# A nanobody against the PCI domain of eIF3 subunit M

Let's begin with a phenylalanine. It sits on a helix of our target, an aromatic ring in a stretch rich in charged side chains. That target is the PCI domain of eukaryotic translation initiation factor 3 subunit M from Drosophila erecta, and our binder is a 122-residue nanobody.

Here is the target: LSSKVMIELLGTYTADNACVAREDAMKCIVTALADPNTFLLDPLLALKPVRFLEGDLIHDLLSIFVSEKLPAYVQFYEDHREFVNSQGLNHEQNMKKMRLLTFMQLAESSPEMTFETLTKELQINEDEVEPFVIEVLKTKLVRARLDQANHKVHITSTMH

And here is the starting nanobody: EVQLLESGGGEVQPGGSLRLSCAASGSTSRPGPMSWYRQAPGKQREWVSTIAVRGFAEYAESVKGRFTISRDNAKNTLYLQMSSLRAEDTAVYYCARIEGRSSGSSEPQEYWGQGTLVTVKP

Backbone model:
């Protein structure tokens, strides 16, 4: 099932039966996190079955993807490696997605970023900056240009 | 396996208040949402309220504004503060923990206490 369909199904639960949807809510979160093309995750946090997961590790993980930056995910993985793996989530895919989400947050706050800033914030080597930015541009969620001569990325627009 | 034990029931006058407690013990791998249900004699058990680990709570319409669910995660205890009690609130109150389905099962795992009686006198 697509993440959109799963979100719609979870939205049909009422307060009196939202607790019995625990497994479905967990599956919905895992599916959304694992989907390389799903970046808008904040609607999940409003669903009653997902809200009843507040305090569970899977909810903490979702919250990190929604509102935190890469270092929070790295710490979560270090603290809960077996949990992440038990859900069938892939750490390298999670890192890739969190780097993209972190870049998007940075792009919203600054019209330009140095390669040095990106290597530090995204935990990548300088030679990885260009391939990463190219990958971000493929999402069409941000418009930017690489300035290789000055080792900068210029943000021209973001999609909200 | 989770074991649940309710306490705090008793007799009270209309308009009175009671505070129910539910002590949870036993082995559970993680915290989860907890609920109160009640059953009046000769009636089906009805949902009263549910609270998530971090405090998000929902209530049945019949008790909104009069009952408050809370939990103390350090003490592994669930509470129900009941006020403005009415005759129709007379029931056995049950604490419940409902978890997701175990692998290979079509039913959610449910844990129930033995209940505590609340009687609202005429």
């Amino acid at each position: 099932l697509s993440s959109k369909v799963m979100i719609e199904l979870l939205g049909t639960y009422t307060a009196d039966n939202a607790c019995v949807a625990r497994e479905d809510a967990m599956k919905c979160i895992v599916t959304a996190l694992a989907d390389p093309n799903t970046f808008l995750l904040d609607p999940l946090l409003a669903l009653k079955p997902v809200r009843f997961l507040e305090g569970d590790l899977i909810h903490d993980l979702l919250s990190i993807f929604v509102s935190e930056k890469l270092p929070a995910y790295v710490q979560f993985y270090e603290d809960h490696r077996e949990f992440v793996n038990s859900q069938g989530l892939n750490h390298e895919q999670n890192m890739k997605k969190m780097r993209l989400l972190t870049f998007m947050q940075l792009a919203e706050s600054s019209p330009e970023m140095t390669f040095e800033t990106l290597t530090k914030e995204l935990q990548i080597n300088e030679d990885e900056v260009e391939p990463f930015v190219i990958e971000v541009l493929k999402t069409k969620l941000v418009r930017a240009r690489l300035d290789q001569a000055n080792h900068k990325v210029h943000i021209t627009s973001t999609m909200h | 396996e989770v074991q649940l034990l309710e306490s705090g029931g008793g007799e009270v006058q209309p308009g009175g208040s009671l505070r129910l407690s539910c002590a949870a013990s036993g082995s559970t791998s993680r915290p989860g949402p907890m609920s109160w249900y009640r059953q009046a004699p000769g009636k089906q058990r009805e949902w009263v309220s549910t609270i998530a680990v971090r405090g998000f709570a929902e209530y049945a319409e019949s008790v909104k504004g009069r009952f408050t669910i809370s939990r103390d995660n350090a003490k592994n205890t669930l509470y129900l503060q009941m006020s403005s009690l009415r005759a129709e609130d007379t029931a056995v109150y049950y604490c419940a923990r409902i978890e997701g389905r175990s692998s290979g099962s079509s039913e959610p795992q449910e844990y129930w206490g033995q209940g505590t009686l609340v009687t609202v006198k005429p």

All the structures and binding effects we discuss are computed, and would need confirming by experiment. Residues are numbered sequentially along each chain, with no antibody numbering scheme.

At the start, the nanobody's CDR2 gathers around that phenylalanine, target Phe52, while CDR1 touches target Cys19 and CDR3 reaches target Glu23. Each design is built on the best one so far, which I'll call the baseline, and is compared with it.

## Around target Glu23, Lys48 and Cys19

Take G100S, in CDR3: no gain, no loss in predicted binding. The glycine only grazes target Arg22, and the serine only grazes target Val20 and Glu23. Neither small residue makes a substantial contact, and the baseline stays as it is.

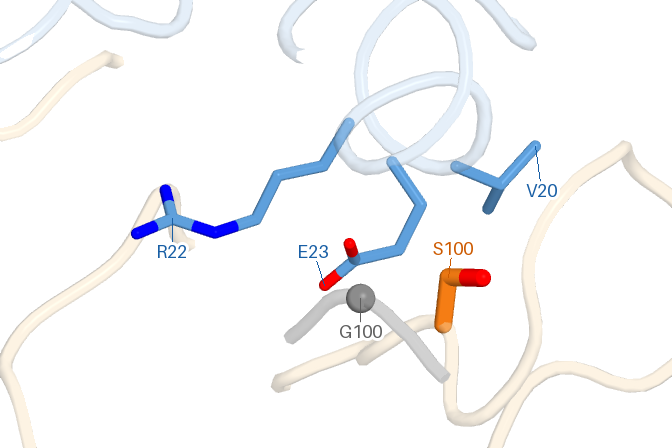
G100S, with the old residue in gray, the new in orange, and target Val20, Arg22 and Glu23 in blue. These views use one predicted model apiece and draw its polar contacts as dashes; only those that persist from model to model count as bonds in the text.

When we assess E58R, in CDR2, the design is predicted to bind far less strongly than the baseline. Binder Glu58 lies against target Ala15 and Phe52 and forms a salt bridge with target Lys48. With arginine, no reliable binding arrangement emerges, plausibly because a positive charge now faces another positive charge.

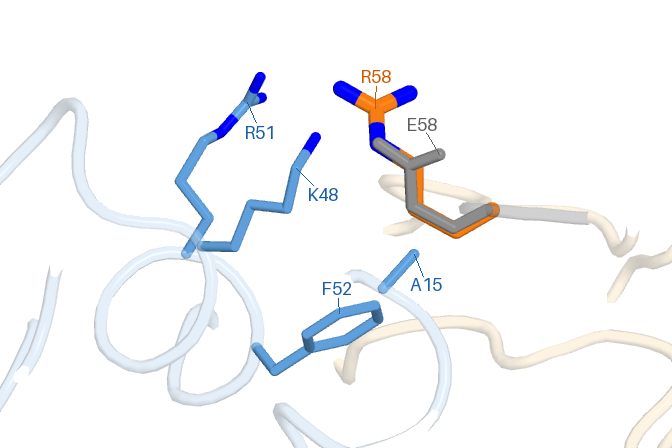
E58R, laid onto the baseline's pose, with target Ala15, Lys48, Arg51 and Phe52.

The design pairing G100F with S102R, both in CDR3, is expected to bind the target worse. Beforehand, binder Gly100 brushes target Arg22 and binder Ser102 has no steady partner. Afterward, the nanobody's placement is uncertain. Two bulky side chains arrive together, so we cannot blame either alone.

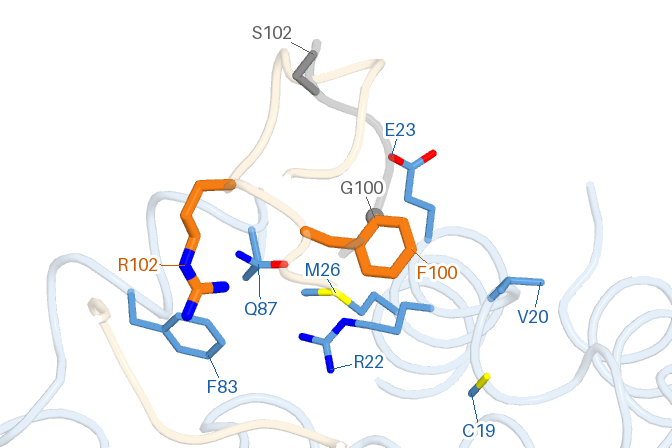
G100F and S102R, with target residues including Arg22, Glu23, Met26 and Phe83.

Now P33R, in CDR1: one to drop, with weaker predicted binding. The proline rests against target Cys19, whereas the arginine design cannot be placed with confidence. Proline restrains a loop's backbone, so a long, flexible, charged replacement may cost both shape and fit.

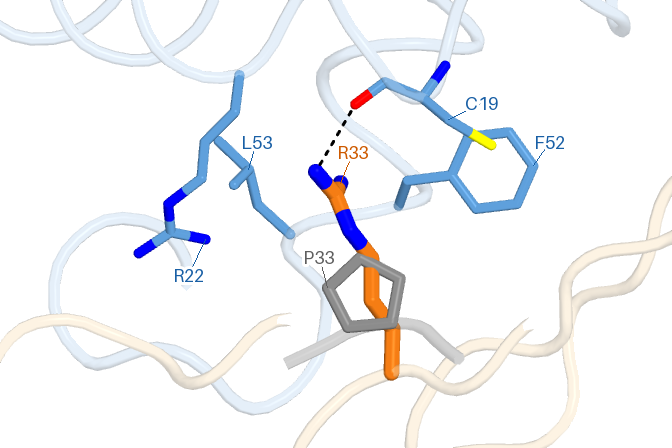
P33R beside target Cys19, Arg22, Phe52 and Leu53.

## The helices carrying target Phe52 and Phe83

For F56L, in CDR2, the computed binding is stronger than the baseline's, and we carry it forward. Binder Phe56 contacts target Arg51 and Phe52; leucine keeps both and adds Lys48. A smaller, branched side chain may sit more comfortably among that ring and the hydrocarbon stems of the basic residues.

The whole nanobody also shifts. Its Arg30 gains a salt bridge to target Asp60, its Pro31 meets target Gly55, and its Val53 meets target Glu54, while its Trp47 leaves target Ala15. Some of the benefit may therefore arise away from the substitution.

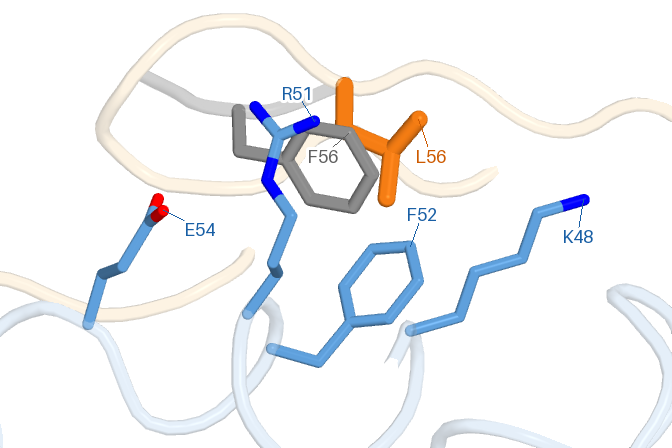
F56L among target Lys48, Arg51, Phe52 and Glu54.

The design with S103D and S105I, both in CDR3, is predicted to bind better and becomes the baseline. Neither serine has a steady contact. The new Asp103 just brushes target Met26 and Gln87, and the new Ile105 has no consistent partner. Elsewhere, binder Glu58 adds packing against target Lys48, while binder Ser102 loses its contacts with target Met26 and Asp56, including a hydrogen bond. These contacts don't readily explain the gain, and neither substitution can claim it alone.

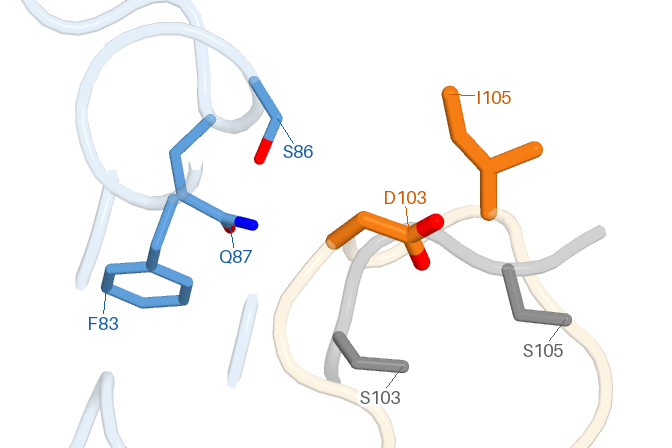
S103D and S105I near target Phe83, Ser86 and Gln87.

Next, D103F: a design to discard, with far worse modelled binding. Where the aspartate skims target Met26 and Gln87, phenylalanine presses against Gln87, and the nanobody moves. Closer contact need not help. The ring's bulk, or the loss of the charge, may disturb the wider fit.

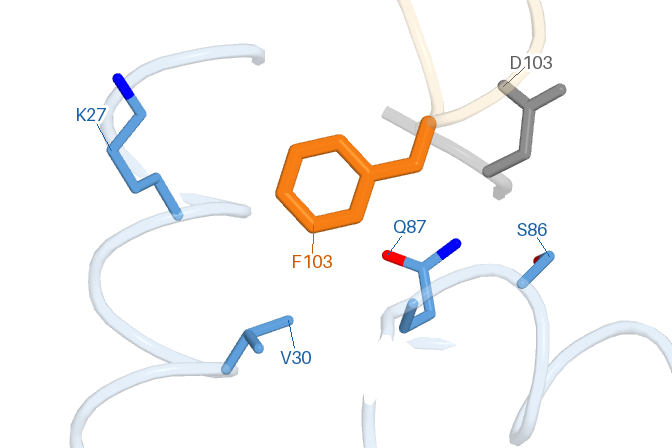
D103F with target Lys27, Val30, Ser86 and Gln87.

Assessing A52F, back in CDR2, we find predicted binding far weaker than the baseline's. The binder's alanine sits against target Phe52. The larger ring also reaches target Arg51 and Glu54, but the pose changes. New contacts appear, including a salt bridge from binder Glu58 to target Arg51, while binder Arg30 loses target Leu57 and binder Arg54 loses its packing and backbone hydrogen bond with target Glu54. I read this as too much bulk for a snug position.

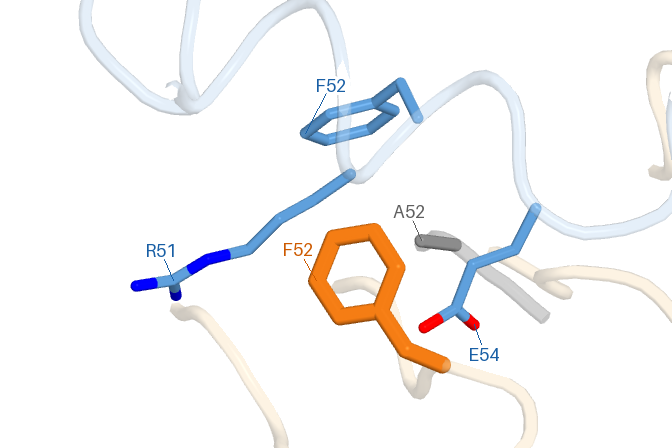
The binder's A52F beside target Arg51, Phe52 and Glu54.

The design combining E58D in CDR2 with S102A in CDR3 is expected to bind about as well, so neither is kept. The shorter aspartate preserves the salt bridge to target Lys48. It trades packing against target Lys48 and Phe52 for contact with target Ala15, including a hydrogen bond to that residue's backbone. Binder position 102 stays marginal, and binder Ile105 picks up target Glu82, Phe83 and Ser86. At position 58, charge seems to matter more than length.

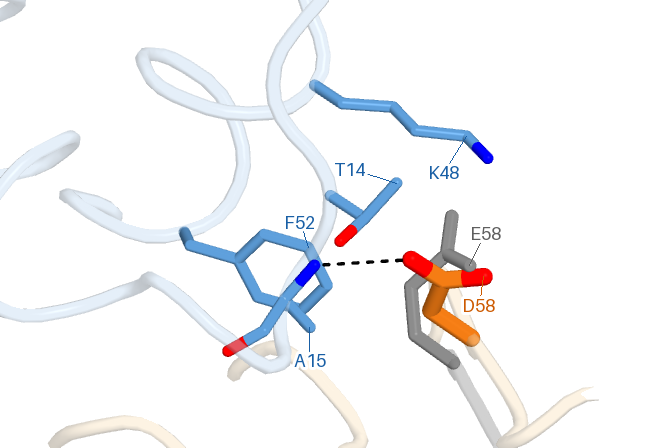
E58D with target Thr14, Ala15, Lys48 and Phe52.

## The target loop around Gly55

Now G100F on its own: a keeper, predicted to bind better, and our new baseline. Glycine only grazes target Arg22 and Asp56, whereas phenylalanine lies across target Leu53, Gly55 and Asp56. A target glycine leaves the backbone accessible, which may suit a flat ring. The pose adjusts too, bringing binder Pro33 onto target Phe52 and binder Ile105 onto target Phe83 and Ser86.

Remember that this substitution fares worse alongside S102R in the starting nanobody. Both its companion and the background differ, so either could account for the reversal.

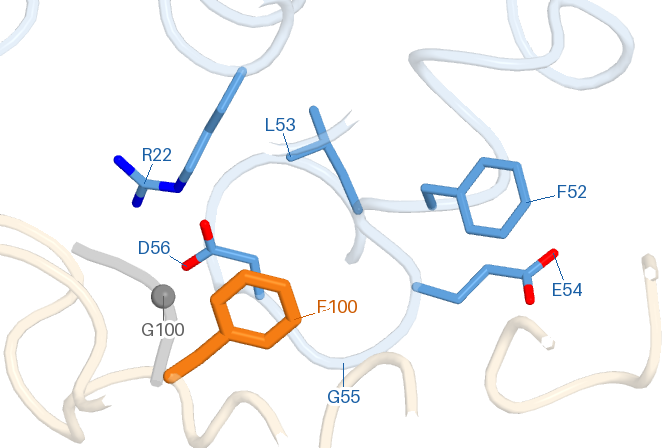
G100F with target Arg22 and the stretch from Phe52 to Asp56.

With F100M, binding is computed to be weaker than the baseline's. Methionine keeps the contact with target Asp56 but gives up Leu53 and Gly55, although binder Ile105 gains target Glu82. A flexible hydrophobic chain apparently cannot cover this patch as a broad ring does.

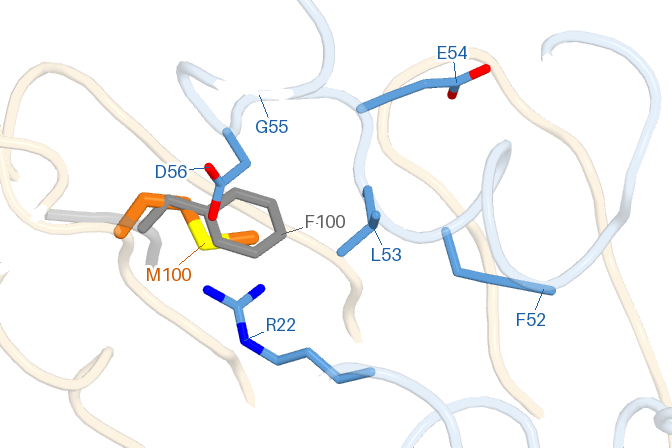
F100M beside target residues including Leu53, Gly55 and Asp56.

The R30M design, altered in CDR1, is predicted to bind far worse. Binder Arg30 hydrogen-bonds to the backbone of target Gly55, leans on target Leu57 and forms a salt bridge with target Asp60. With methionine, the model finds no dependable pose. Methionine can mimic arginine's greasy stem, so the likely loss is the charged, hydrogen-bonding tip.

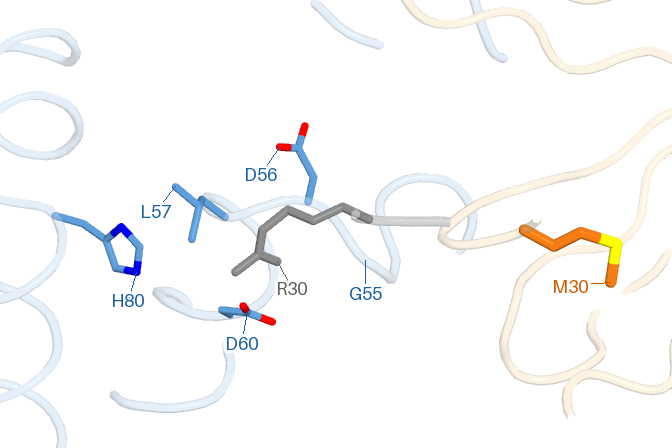
R30M, laid onto the baseline's pose, with target Gly55, Asp56, Leu57, Asp60 and His80.

## Target Lys48, Glu54 and the flanks of the site

Consider E58Y: another to drop, with much weaker predicted binding. The glutamate contacts target Ala15, Lys48 and Phe52, while the tyrosine design has no convincing placement. Tyrosine offers packing surface but no negative charge for the lysine. Together with the arginine and aspartate designs, this suggests that the salt bridge is what counts.

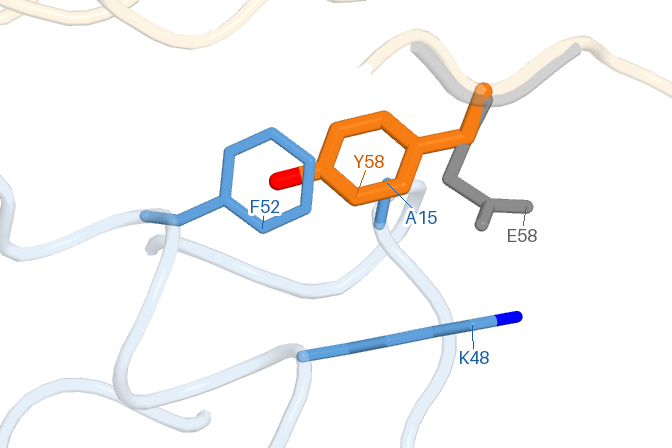
E58Y, superimposed on the baseline's pose, with target Ala15, Lys48 and Phe52.

When G32N in CDR1 and P108K in CDR3 are assessed together, the design is expected to bind far less strongly than the baseline. Binder Gly32 lightly touches target Glu54, and binder Pro108 rests on target Arg22; after the change, the pose is uncertain. Lysine might repel that arginine, and replacing either glycine or proline could reshape a loop. We cannot separate these effects.

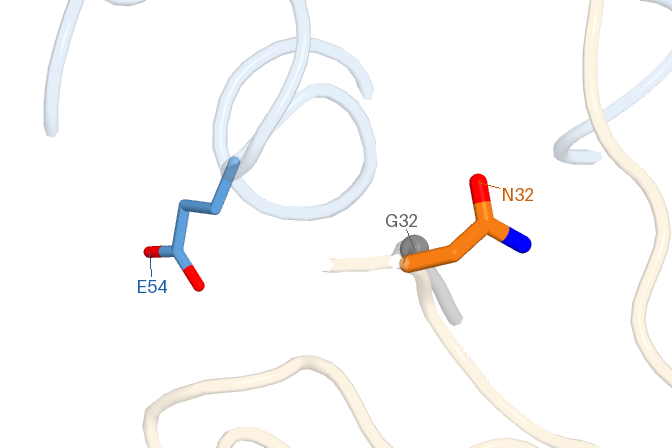
G32N, laid onto the baseline's pose, beside target Glu54.

The E107D design, altered in CDR3, binds about as well in the prediction, and the baseline stands. Binder Glu107 lies near the like charge of target Glu23, while the shorter aspartate has no steady contact. Easing that apparent repulsion brings no clear benefit, so it probably costs little.

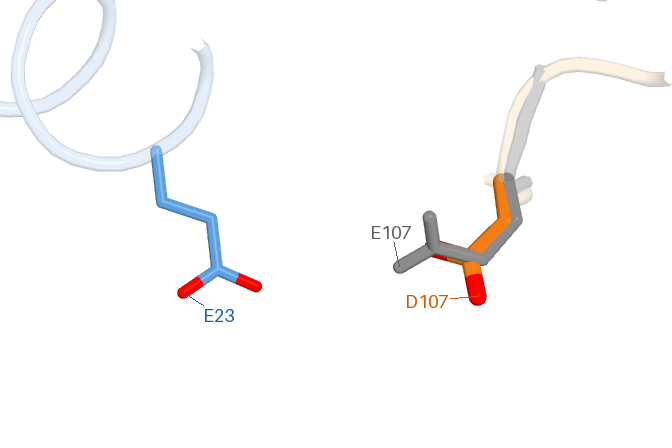
E107D near target Glu23.

Now L56F with F100Y: neither gain nor loss in computed binding, and neither is carried forward. Phenylalanine at binder position 56 touches target Lys48, Arg51 and Phe52, just as leucine does. Binder Tyr100 keeps the ring's contacts, adds target Arg22 and hydrogen-bonds to the backbone of target Phe52, while binder Ile105 gains target Glu82. Both substitutions might be neutral here, or a benefit from tyrosine might offset the loss of leucine.

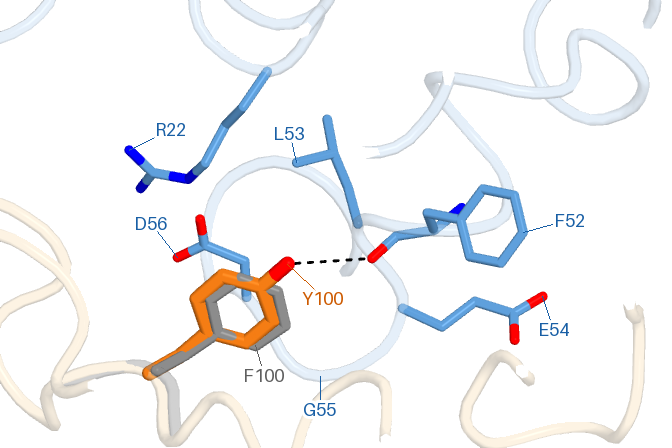
F100Y with target Arg22 and residues Phe52 through Asp56.

For I105L, in CDR3, predicted binding is about as strong as the baseline's, so isoleucine stays. Isoleucine lies against target Phe83 and Ser86, whereas leucine meets target Glu82. This helix appears to accept either branching pattern.

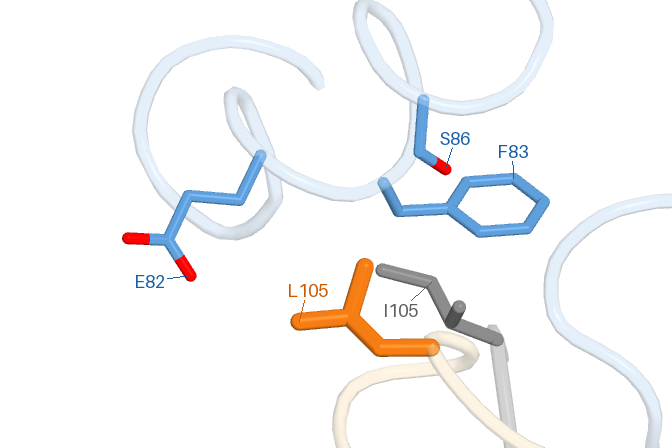
I105L beside target Glu82, Phe83 and Ser86.

## The interface as a whole

The best design overall carries F56L, G100F, S103D and S105I. It is predicted to bind far better than the starting nanobody, and its interface is modelled with confidence.

Here is its sequence: EVQLLESGGGEVQPGGSLRLSCAASGSTSRPGPMSWYRQAPGKQREWVSTIAVRGLAEYAESVKGRFTISRDNAKNTLYLQMSSLRAEDTAVYYCARIEFRSDGISEPQEYWGQGTLVTVKP

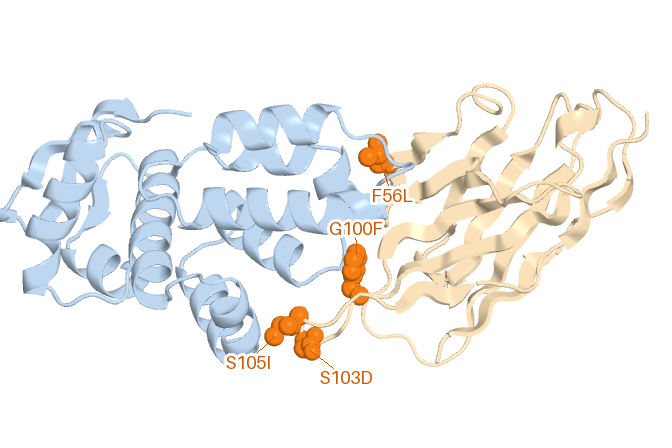
The whole complex, with the target pale blue, the nanobody pale orange and the side chains that differ from the start as orange spheres.

So what does this target want? The predictions favor complementary charges: arginine at binder position 30 for target Asp60 and the Gly55 backbone, and an acidic residue at position 58 for target Lys48. Around target Phe52, they favor a small alanine at binder position 52 and leucine at 56. Over target Leu53, Gly55 and Asp56, they favor an aromatic ring at binder position 100, with phenylalanine the best supported. The binder's Asp103 and Ile105 earn their place as a pair, and leucine serves about as well at 105.

On the same predictions, avoid removing the charges at binder positions 30 and 58, putting a bulky ring at 52 or 103, or exchanging the ring at 100 for a flexible chain. And be cautious with the binder's Pro33, and with its Gly32 and Pro108 taken together, since they may hold the loops in the shape this surface accepts.